Q: The target is an AlpA family phage regulatory protein from Hyphomicrobiales, possibly one domain of it: MLPFAPKVRCKLSNKLPETGFVRLKSIIGPTGPIPISKSSWWKGIREGRFPPPQKLGPRTSVWPVESIRDLIEKHTVK
The starting binder is an antibody Fv: VH: QVQLVETGGGLVQPGGSLRLSCEASEINFGDYAMTWVRQAPGKGLEWVSLIRATGYSRLSDSLKGRFTVSRDNSKNTMNLEMNSLRAGDTAVYYCARGRGPYSYDLDVWGQGTTVTVSS VL: AIQLTQSPSSLSASVGDRVTITCQATHDVTLYFNWYQQKPGKAPKLLIYDIKKLHTGVPSRFSGSGFGTTFTFTISSLQPEDIATYFCHQYYNNRLIFGPGTKVEIK

Computed backbone of the complex, before any changes:
Amino acid sequence: MLPFAPKVRCKLSNKLPETGFVRLKSIIGPTGPIPISKSSWWKGIREGRFPPPQKLGPRTSVWPVESIRDLIEKHTVK
Amino acid sequence: QVQLVETGGGLVQPGGSLRLSCEASEINFGDYAMTWVRQAPGKGLEWVSLIRATGYSRLSDSLKGRFTVSRDNSKNTMNLEMNSLRAGDTAVYYCARGRGPYSYDLDVWGQGTTVTVSS
Amino acid sequence: AIQLTQSPSSLSASVGDRVTITCQATHDVTLYFNWYQQKPGKAPKLLIYDIKKLHTGVPSRFSGSGFGTTFTFTISSLQPEDIATYFCHQYYNNRLIFGPGTKVEIK
């Protein structure tokens, strides 16, 4: 158990908001909790393995945060 | 061969309740998102609810508070509890399966079960 | 108010004719834009998913195209067994939306 630095880093790098929507940077890659590429993420969505987005604007895709939590929980609770 | 079979339809008076069940065969139910879709006589398809393999669910906005969807993956079943029924709920109710846990490409459909709400 | 519209609402065509159905969405479609066939008295069947991909076993005379908010379904050469109602379908914000349907008949 390390004092503050490791806990703070883990919380900042992997913490999702309690409610609302997140964008792709908060889901995948180095800034999100799911370590896969953008192309793998979109392929998974097309194949029905990952939750699909909602559009806030013509080029802005967001995900309900609860959908991302469900996905993470499915792969970590077994 | 994958099959979905709906049961529980029937004649009910306005204000009454029904429970529909959808039973799946020859699949691992937990690998698929599931939906209820209804069709009033002579009308088009209307989405009722979805429920993901994880249990996350949504109802159509007009049906919230009256209908509830649930699933039991160990029994390969999905249920639709319908309360405060009214004439506008008269329809054939289909269950349908997505192609994966988050897919709504509805590639397998049951034969439907008929709900008739009349006085 | 998320909606799909379809045009025409019905059509009648001869065997061998090219048939085109248009679906309009109120929001840009990103995923899960599908076409379903429903023959009288039967459950719907998935024909086309992801805008243009044919579902297993679907004849090649069926096709789909589009992007953004405008989508087209085509039967290149209408056959007698294609008498049905055709529905477009969209996913948006954990909701499924069906178009009102297009009834196709043979003259």
How does it sit?

A: All structures and binding effects here are computed predictions, not measurements. H: and L: mark the binder's heavy and light chains, each numbered sequentially; target residues have no prefix.

H:Tyr102 in CDR-H3 lies against Arg49, Phe50, Pro51 and Leu71, with a backbone-to-backbone hydrogen bond to Gly48. In CDR-H2, H:Arg52 hydrogen-bonds to Ser67 and H:Tyr56 to Glu66. L:Tyr32 and L:Tyr91 meet Pro52, while L:Leu31 covers Trp42, Ile45 and Pro53.

Q: What does H:Ala53→Pro do?

A: This CDR-H2 alanine only grazes Lys74. The substitution is predicted to improve binding and is kept. Proline rests against Lys74, as H:Pro101 now does, and H:Tyr102 gains a hydrogen bond to the Leu71 backbone. A stiffer loop may settle better against this helix.

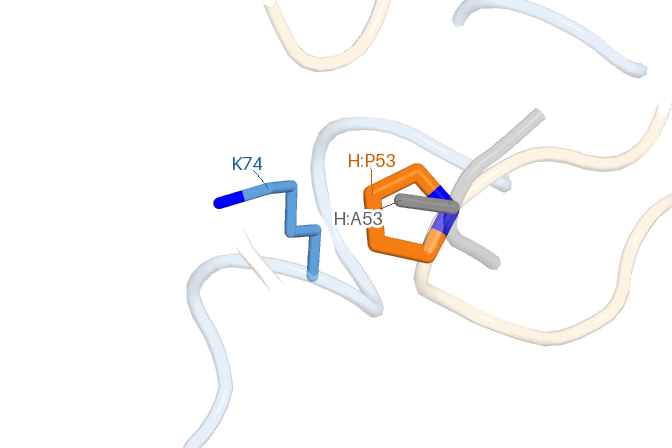
H:Ala53→Pro beside Lys74, with the old side chain gray, the new one orange and target residues blue. Dashes in these pictures mark polar contacts in a single prediction; the text counts only contacts that most of the models share.

Q: And L:Asp28→Leu?

A: The aspartate, in CDR-L1, brushes Lys55. Leucine is disfavored by the calculation and dropped. It finds no stable contact, and L:Tyr92 loses a hydrogen bond to the Lys55 backbone. A negative charge near that lysine may be useful.

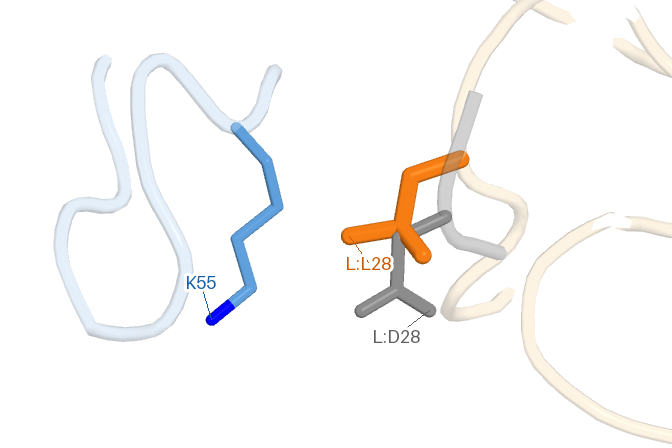
L:Asp28→Leu near Lys55.

Q: What about H:Pro101→Arg?

A: This CDR-H3 proline sits against Arg49 and Lys74. Replacing it is predicted to be very harmful. Arginine scarcely reaches Gly48 and Lys74, and H:Tyr102 loses Lys74, suggesting that the rigid ring helps position its neighbor.

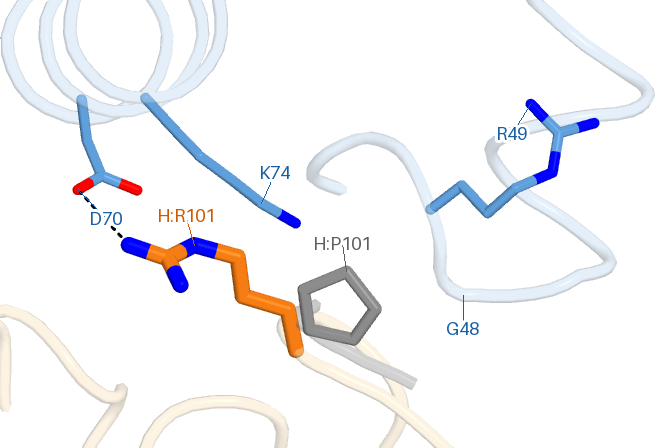
H:Pro101→Arg with Gly48, Arg49, Asp70 and Lys74.

Q: How does H:Thr54→Asp + H:Tyr56→Arg + H:Tyr102→His fare?

A: All three old residues contact Asp70, and H:Tyr102 also spans Gly48 to Pro51. The variant is far inferior by the score. It cannot be placed reliably, so contacts offer no explanation. Repulsion from Asp70 or loss of the tyrosine rings could contribute.

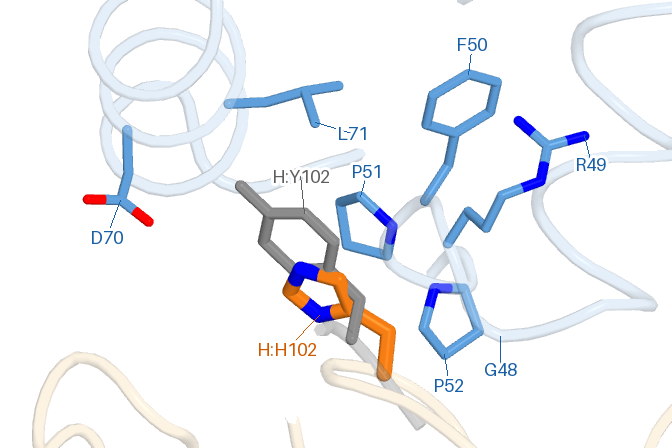
H:Tyr102→His with Gly48 to Pro52, Asp70 and Leu71.

Q: What happens with H:Arg99→Lys + H:Tyr102→Asn + L:Leu31→Thr?

A: H:Arg99 in CDR-H3 hydrogen-bonds to the Arg46 backbone, H:Tyr102 bridges the target's loop and helix, and L:Leu31 now touches Arg46 and Pro53. The set is predicted to impair binding. Asparagine keeps the Gly48 bond but loses the helix, lysine disengages, and threonine only skims Pro53. New polar contacts to Glu66 and Ser67 apparently cannot compensate.

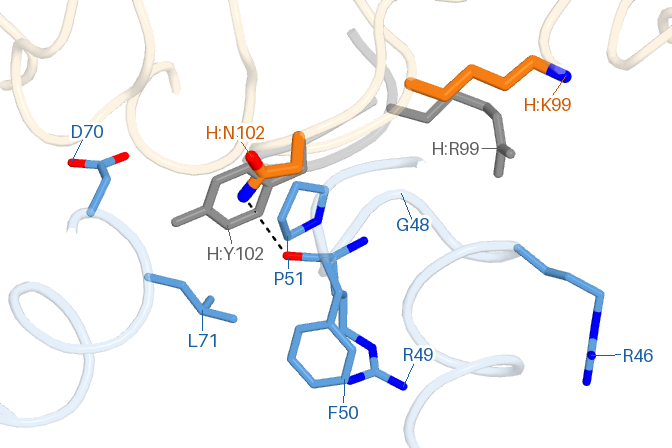
H:Tyr102→Asn + H:Arg99→Lys with Arg46, Gly48 to Pro51, Asp70 and Leu71.

Q: And H:Pro53→Lys + L:Tyr32→His + L:Tyr91→Arg?

A: The proline meets Lys74, both tyrosines lean on Pro52, and L:Tyr32 hydrogen-bonds to the Ile45 backbone. The calculation strongly disfavors this trial, and no dependable pose emerges. Aromatic rings pack well against proline, so their loss may matter, but no substitution is isolated.

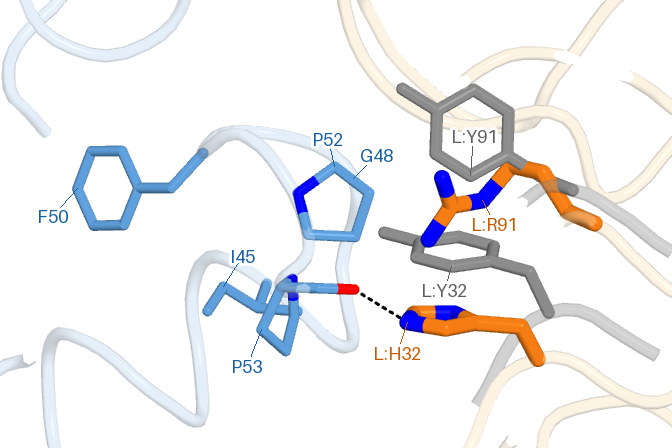
L:Tyr32→His + L:Tyr91→Arg with Ile45, Gly48, Phe50, Pro52 and Pro53.

Q: What of H:Thr54→Lys + H:Pro101→Gln + L:Tyr32→Met?

A: The threonine bonds to Asp70, the proline touches Arg49 and Lys74, and the tyrosine holds Ile45 and Pro52. By the score, this is inferior to the best design so far. Glutamine hydrogen-bonds to Gly48 and Lys74, lysine touches Lys74, and methionine retains Pro52. The lost bonds to Asp70 and Ile45 may outweigh the gains.

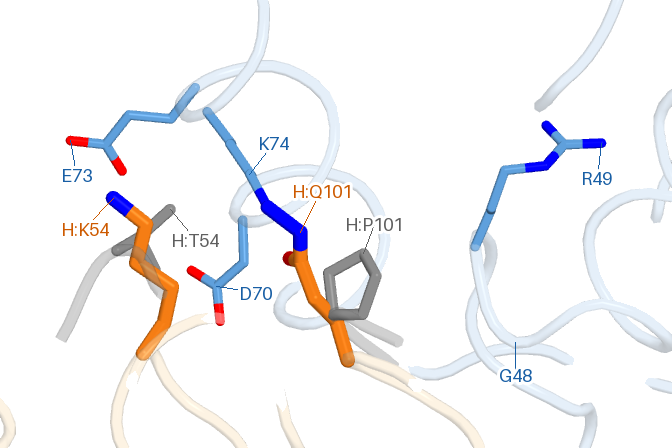
H:Thr54→Lys + H:Pro101→Gln with Gly48, Arg49, Asp70, Glu73 and Lys74.

Q: What comes of H:Arg52→Asp + H:Arg99→Tyr?

A: These arginines hydrogen-bond to Ser67 and the Arg46 backbone, respectively. The pair is predicted to be harmful. The antibody adopts a different pose, with aspartate salt-bridged to Arg46 and tyrosine lacking a steady partner. The charge reversal may draw CDR-H2 away from its site.

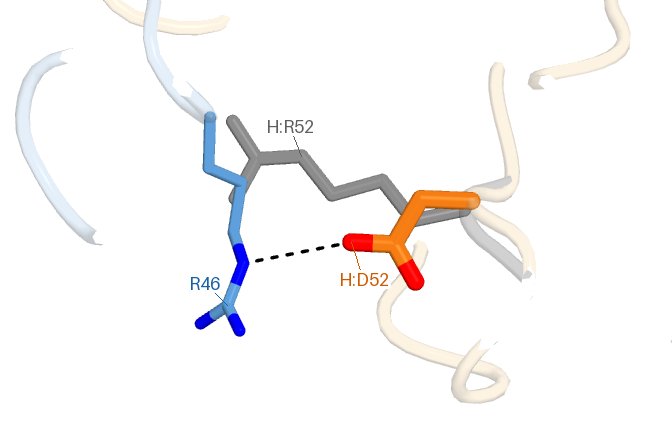
H:Arg52→Asp near Arg46, with the old binder overlaid on the new pose.

Q: And L:Leu31→Phe?

A: This CDR-L1 leucine contacts Arg46 and Pro53. The substitution is predicted to be harmless but brings no gain, so it is not kept. Phenylalanine retains Pro53, suggesting that either hydrophobic side chain fits.

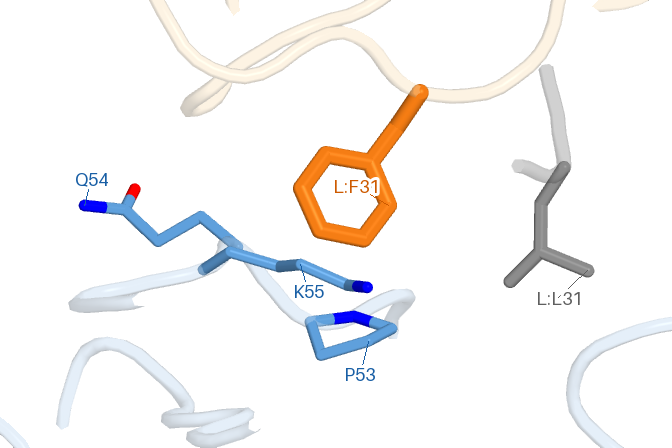
L:Leu31→Phe with Pro53, Gln54 and Lys55, the old binder overlaid on the new pose.

Q: What about L:Leu31→Phe + L:Asn94→Thr?

A: The leucine again starts on Arg46 and Pro53, while L:Asn94 in CDR-L3 grazes Ser67. This pair is favored by the calculation, and both join H:Pro53 in the best design so far. Phenylalanine reaches Trp42 as well as Pro53, threonine brushes Pro64, and H:Tyr102 adds packing against Asp70. Since phenylalanine alone is neutral, threonine seems to contribute, perhaps indirectly.

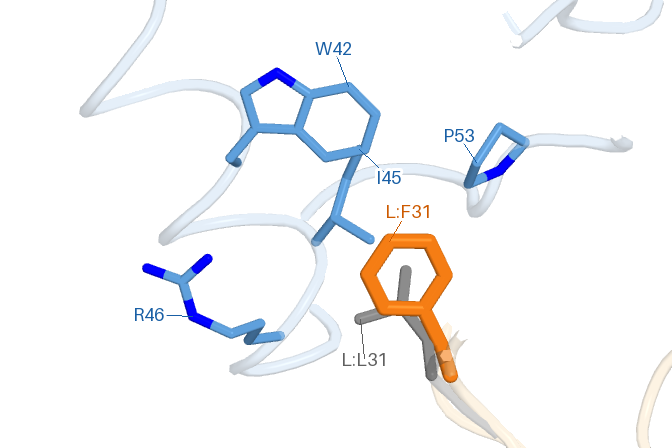
L:Leu31→Phe with Trp42, Ile45, Arg46 and Pro53.

Q: How about H:Arg52→His + H:Gly100→Arg + L:Thr30→Glu?

A: H:Arg52 bonds to Ser67, H:Gly100 lightly touches Gly48, and L:Thr30 skims Lys55. The combination is predicted to impair binding severely. The pose shifts: glutamate salt-bridges to Lys55 and the new arginine meets Glu47 and Gly48, but histidine hardly reaches Ser67. H:Pro53, H:Arg99 and H:Pro101 each lose a contact, which may cost more than the salt bridge returns.

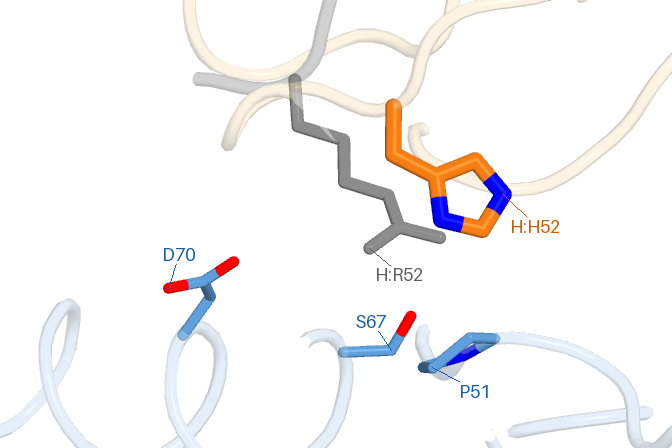
H:Arg52→His with Pro51, Ser67 and Asp70.

Q: What does H:Gly100→Arg do alone?

A: This CDR-H3 glycine has only its glancing contact with Gly48. The result is far inferior by the score. Arginine lies against Gly48, but the same three heavy-chain contacts disappear. In this setting, its bulk seems to disturb the fit without compensation.

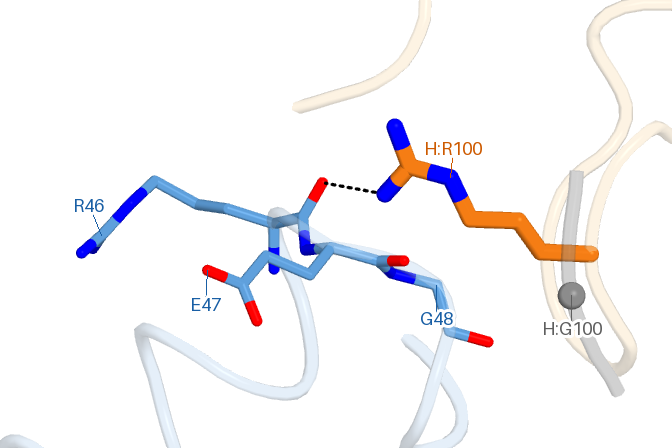
H:Gly100→Arg with Arg46, Glu47 and Gly48.

Q: And H:Arg52→His + H:Thr54→Ser + H:Gly100→Arg?

A: Beforehand, H:Arg52 bonds to Ser67, H:Thr54 engages Asp70 and Lys74, and H:Gly100 grazes Gly48. The trio is predicted to be very helpful and is carried forward. The pose shifts, with histidine and serine both hydrogen-bonding to Ser67 and arginine resting on Gly48. Those same three contacts are lost, but Lys74 gains a salt bridge from H:Asp31 and a backbone hydrogen bond from H:Gly30, while H:Tyr56 reaches Phe21. Smaller CDR-H2 side chains may allow a seating that recruits CDR-H1, though no single substitution can take the credit.

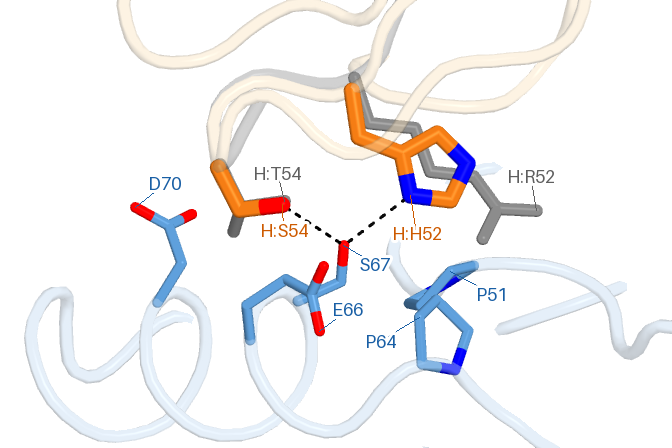
H:Thr54→Ser + H:Arg52→His with Pro51, Pro64, Glu66, Ser67 and Asp70, the old binder overlaid on the new pose.

Q: What follows from H:Tyr102→Lys?

A: The tyrosine now covers Gly48, Phe50, Pro51 and Pro52, keeping its backbone bond. Lysine is heavily disfavored by the calculation and yields no trustworthy pose. A flexible, charged chain probably suits this largely nonpolar patch poorly.

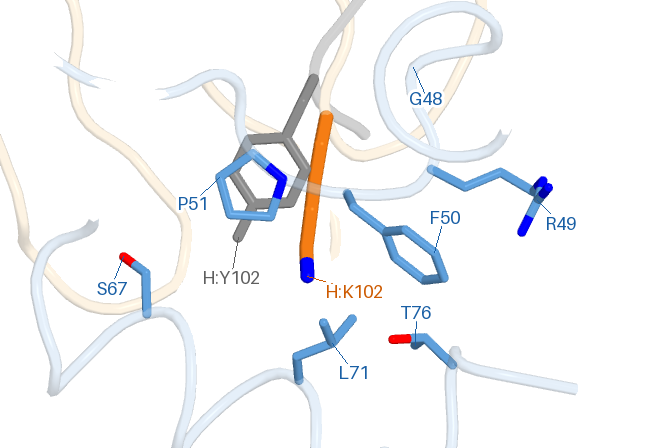
H:Tyr102→Lys with Gly48 to Pro51, Ser67 and Leu71, the variant overlaid on the earlier pose.

Q: And H:Gly30→Glu + H:Pro53→Gly + L:Tyr91→Phe?

A: H:Gly30 bonds to Lys74, H:Pro53 brushes Asp70 and Lys74, and L:Tyr91 leans on Pro52. Together the substitutions are predicted to be very harmful. The placement is too uncertain to show why; altered loop shapes or the missing hydroxyl are possibilities.

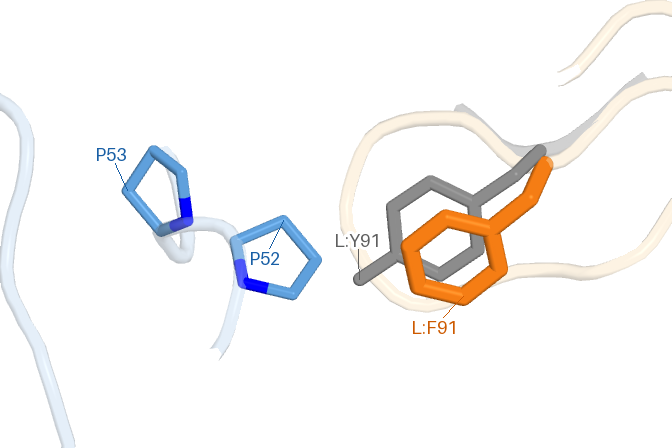
L:Tyr91→Phe with Pro52 and Pro53, the variant overlaid on the earlier pose.

Q: Which design is best overall?

A: The one carrying H:Arg52→His + H:Ala53→Pro + H:Thr54→Ser + H:Gly100→Arg + L:Leu31→Phe + L:Asn94→Thr. It is far superior to the start by the score, with a confidently predicted interface. Its sequence is: VH: QVQLVETGGGLVQPGGSLRLSCEASEINFGDYAMTWVRQAPGKGLEWVSLIHPSGYSRLSDSLKGRFTVSRDNSKNTMNLEMNSLRAGDTAVYYCARGRRPYSYDLDVWGQGTTVTVSS VL: AIQLTQSPSSLSASVGDRVTITCQATHDVTFYFNWYQQKPGKAPKLLIYDIKKLHTGVPSRFSGSGFGTTFTFTISSLQPEDIATYFCHQYYNTRLIFGPGTKVEIK

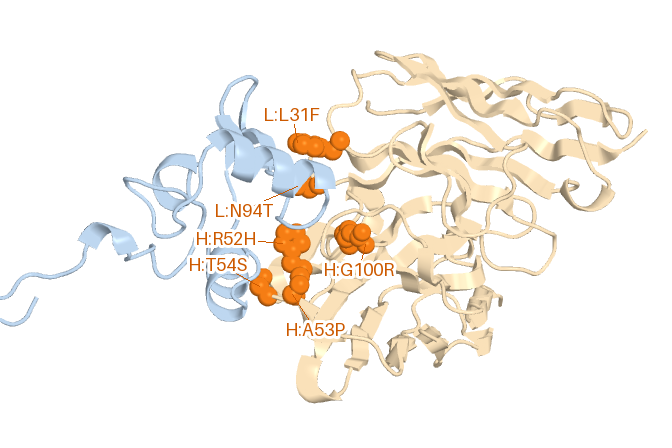
The final complex, with the target pale blue, the binder pale orange and side chains that differ from the start as orange spheres.

Q: What does this target want from a binder?

A: The predictions favor aromatic rings around the loop from Gly48 to Pro52: H:Tyr102, L:Tyr91 and L:Tyr32, which also bonds to the Ile45 backbone. Nearby, they favor hydrophobic L:Phe31 on Trp42 and Ile45, paired with L:Thr94 on Gln54. Along the other helix, they prefer compact hydrogen-bonding residues, H:His52 and H:Ser54, at Ser67, a ring from H:Tyr56 across Phe21, Pro64 and Glu66, and acidic H:Asp31 facing Lys74.

They favor keeping H:Pro53, H:Pro101 and L:Asp28, and disfavor every variant that replaces H:Tyr102. H:Arg100 is favored only alongside both H:His52 and H:Ser54, so those three are best treated as a unit.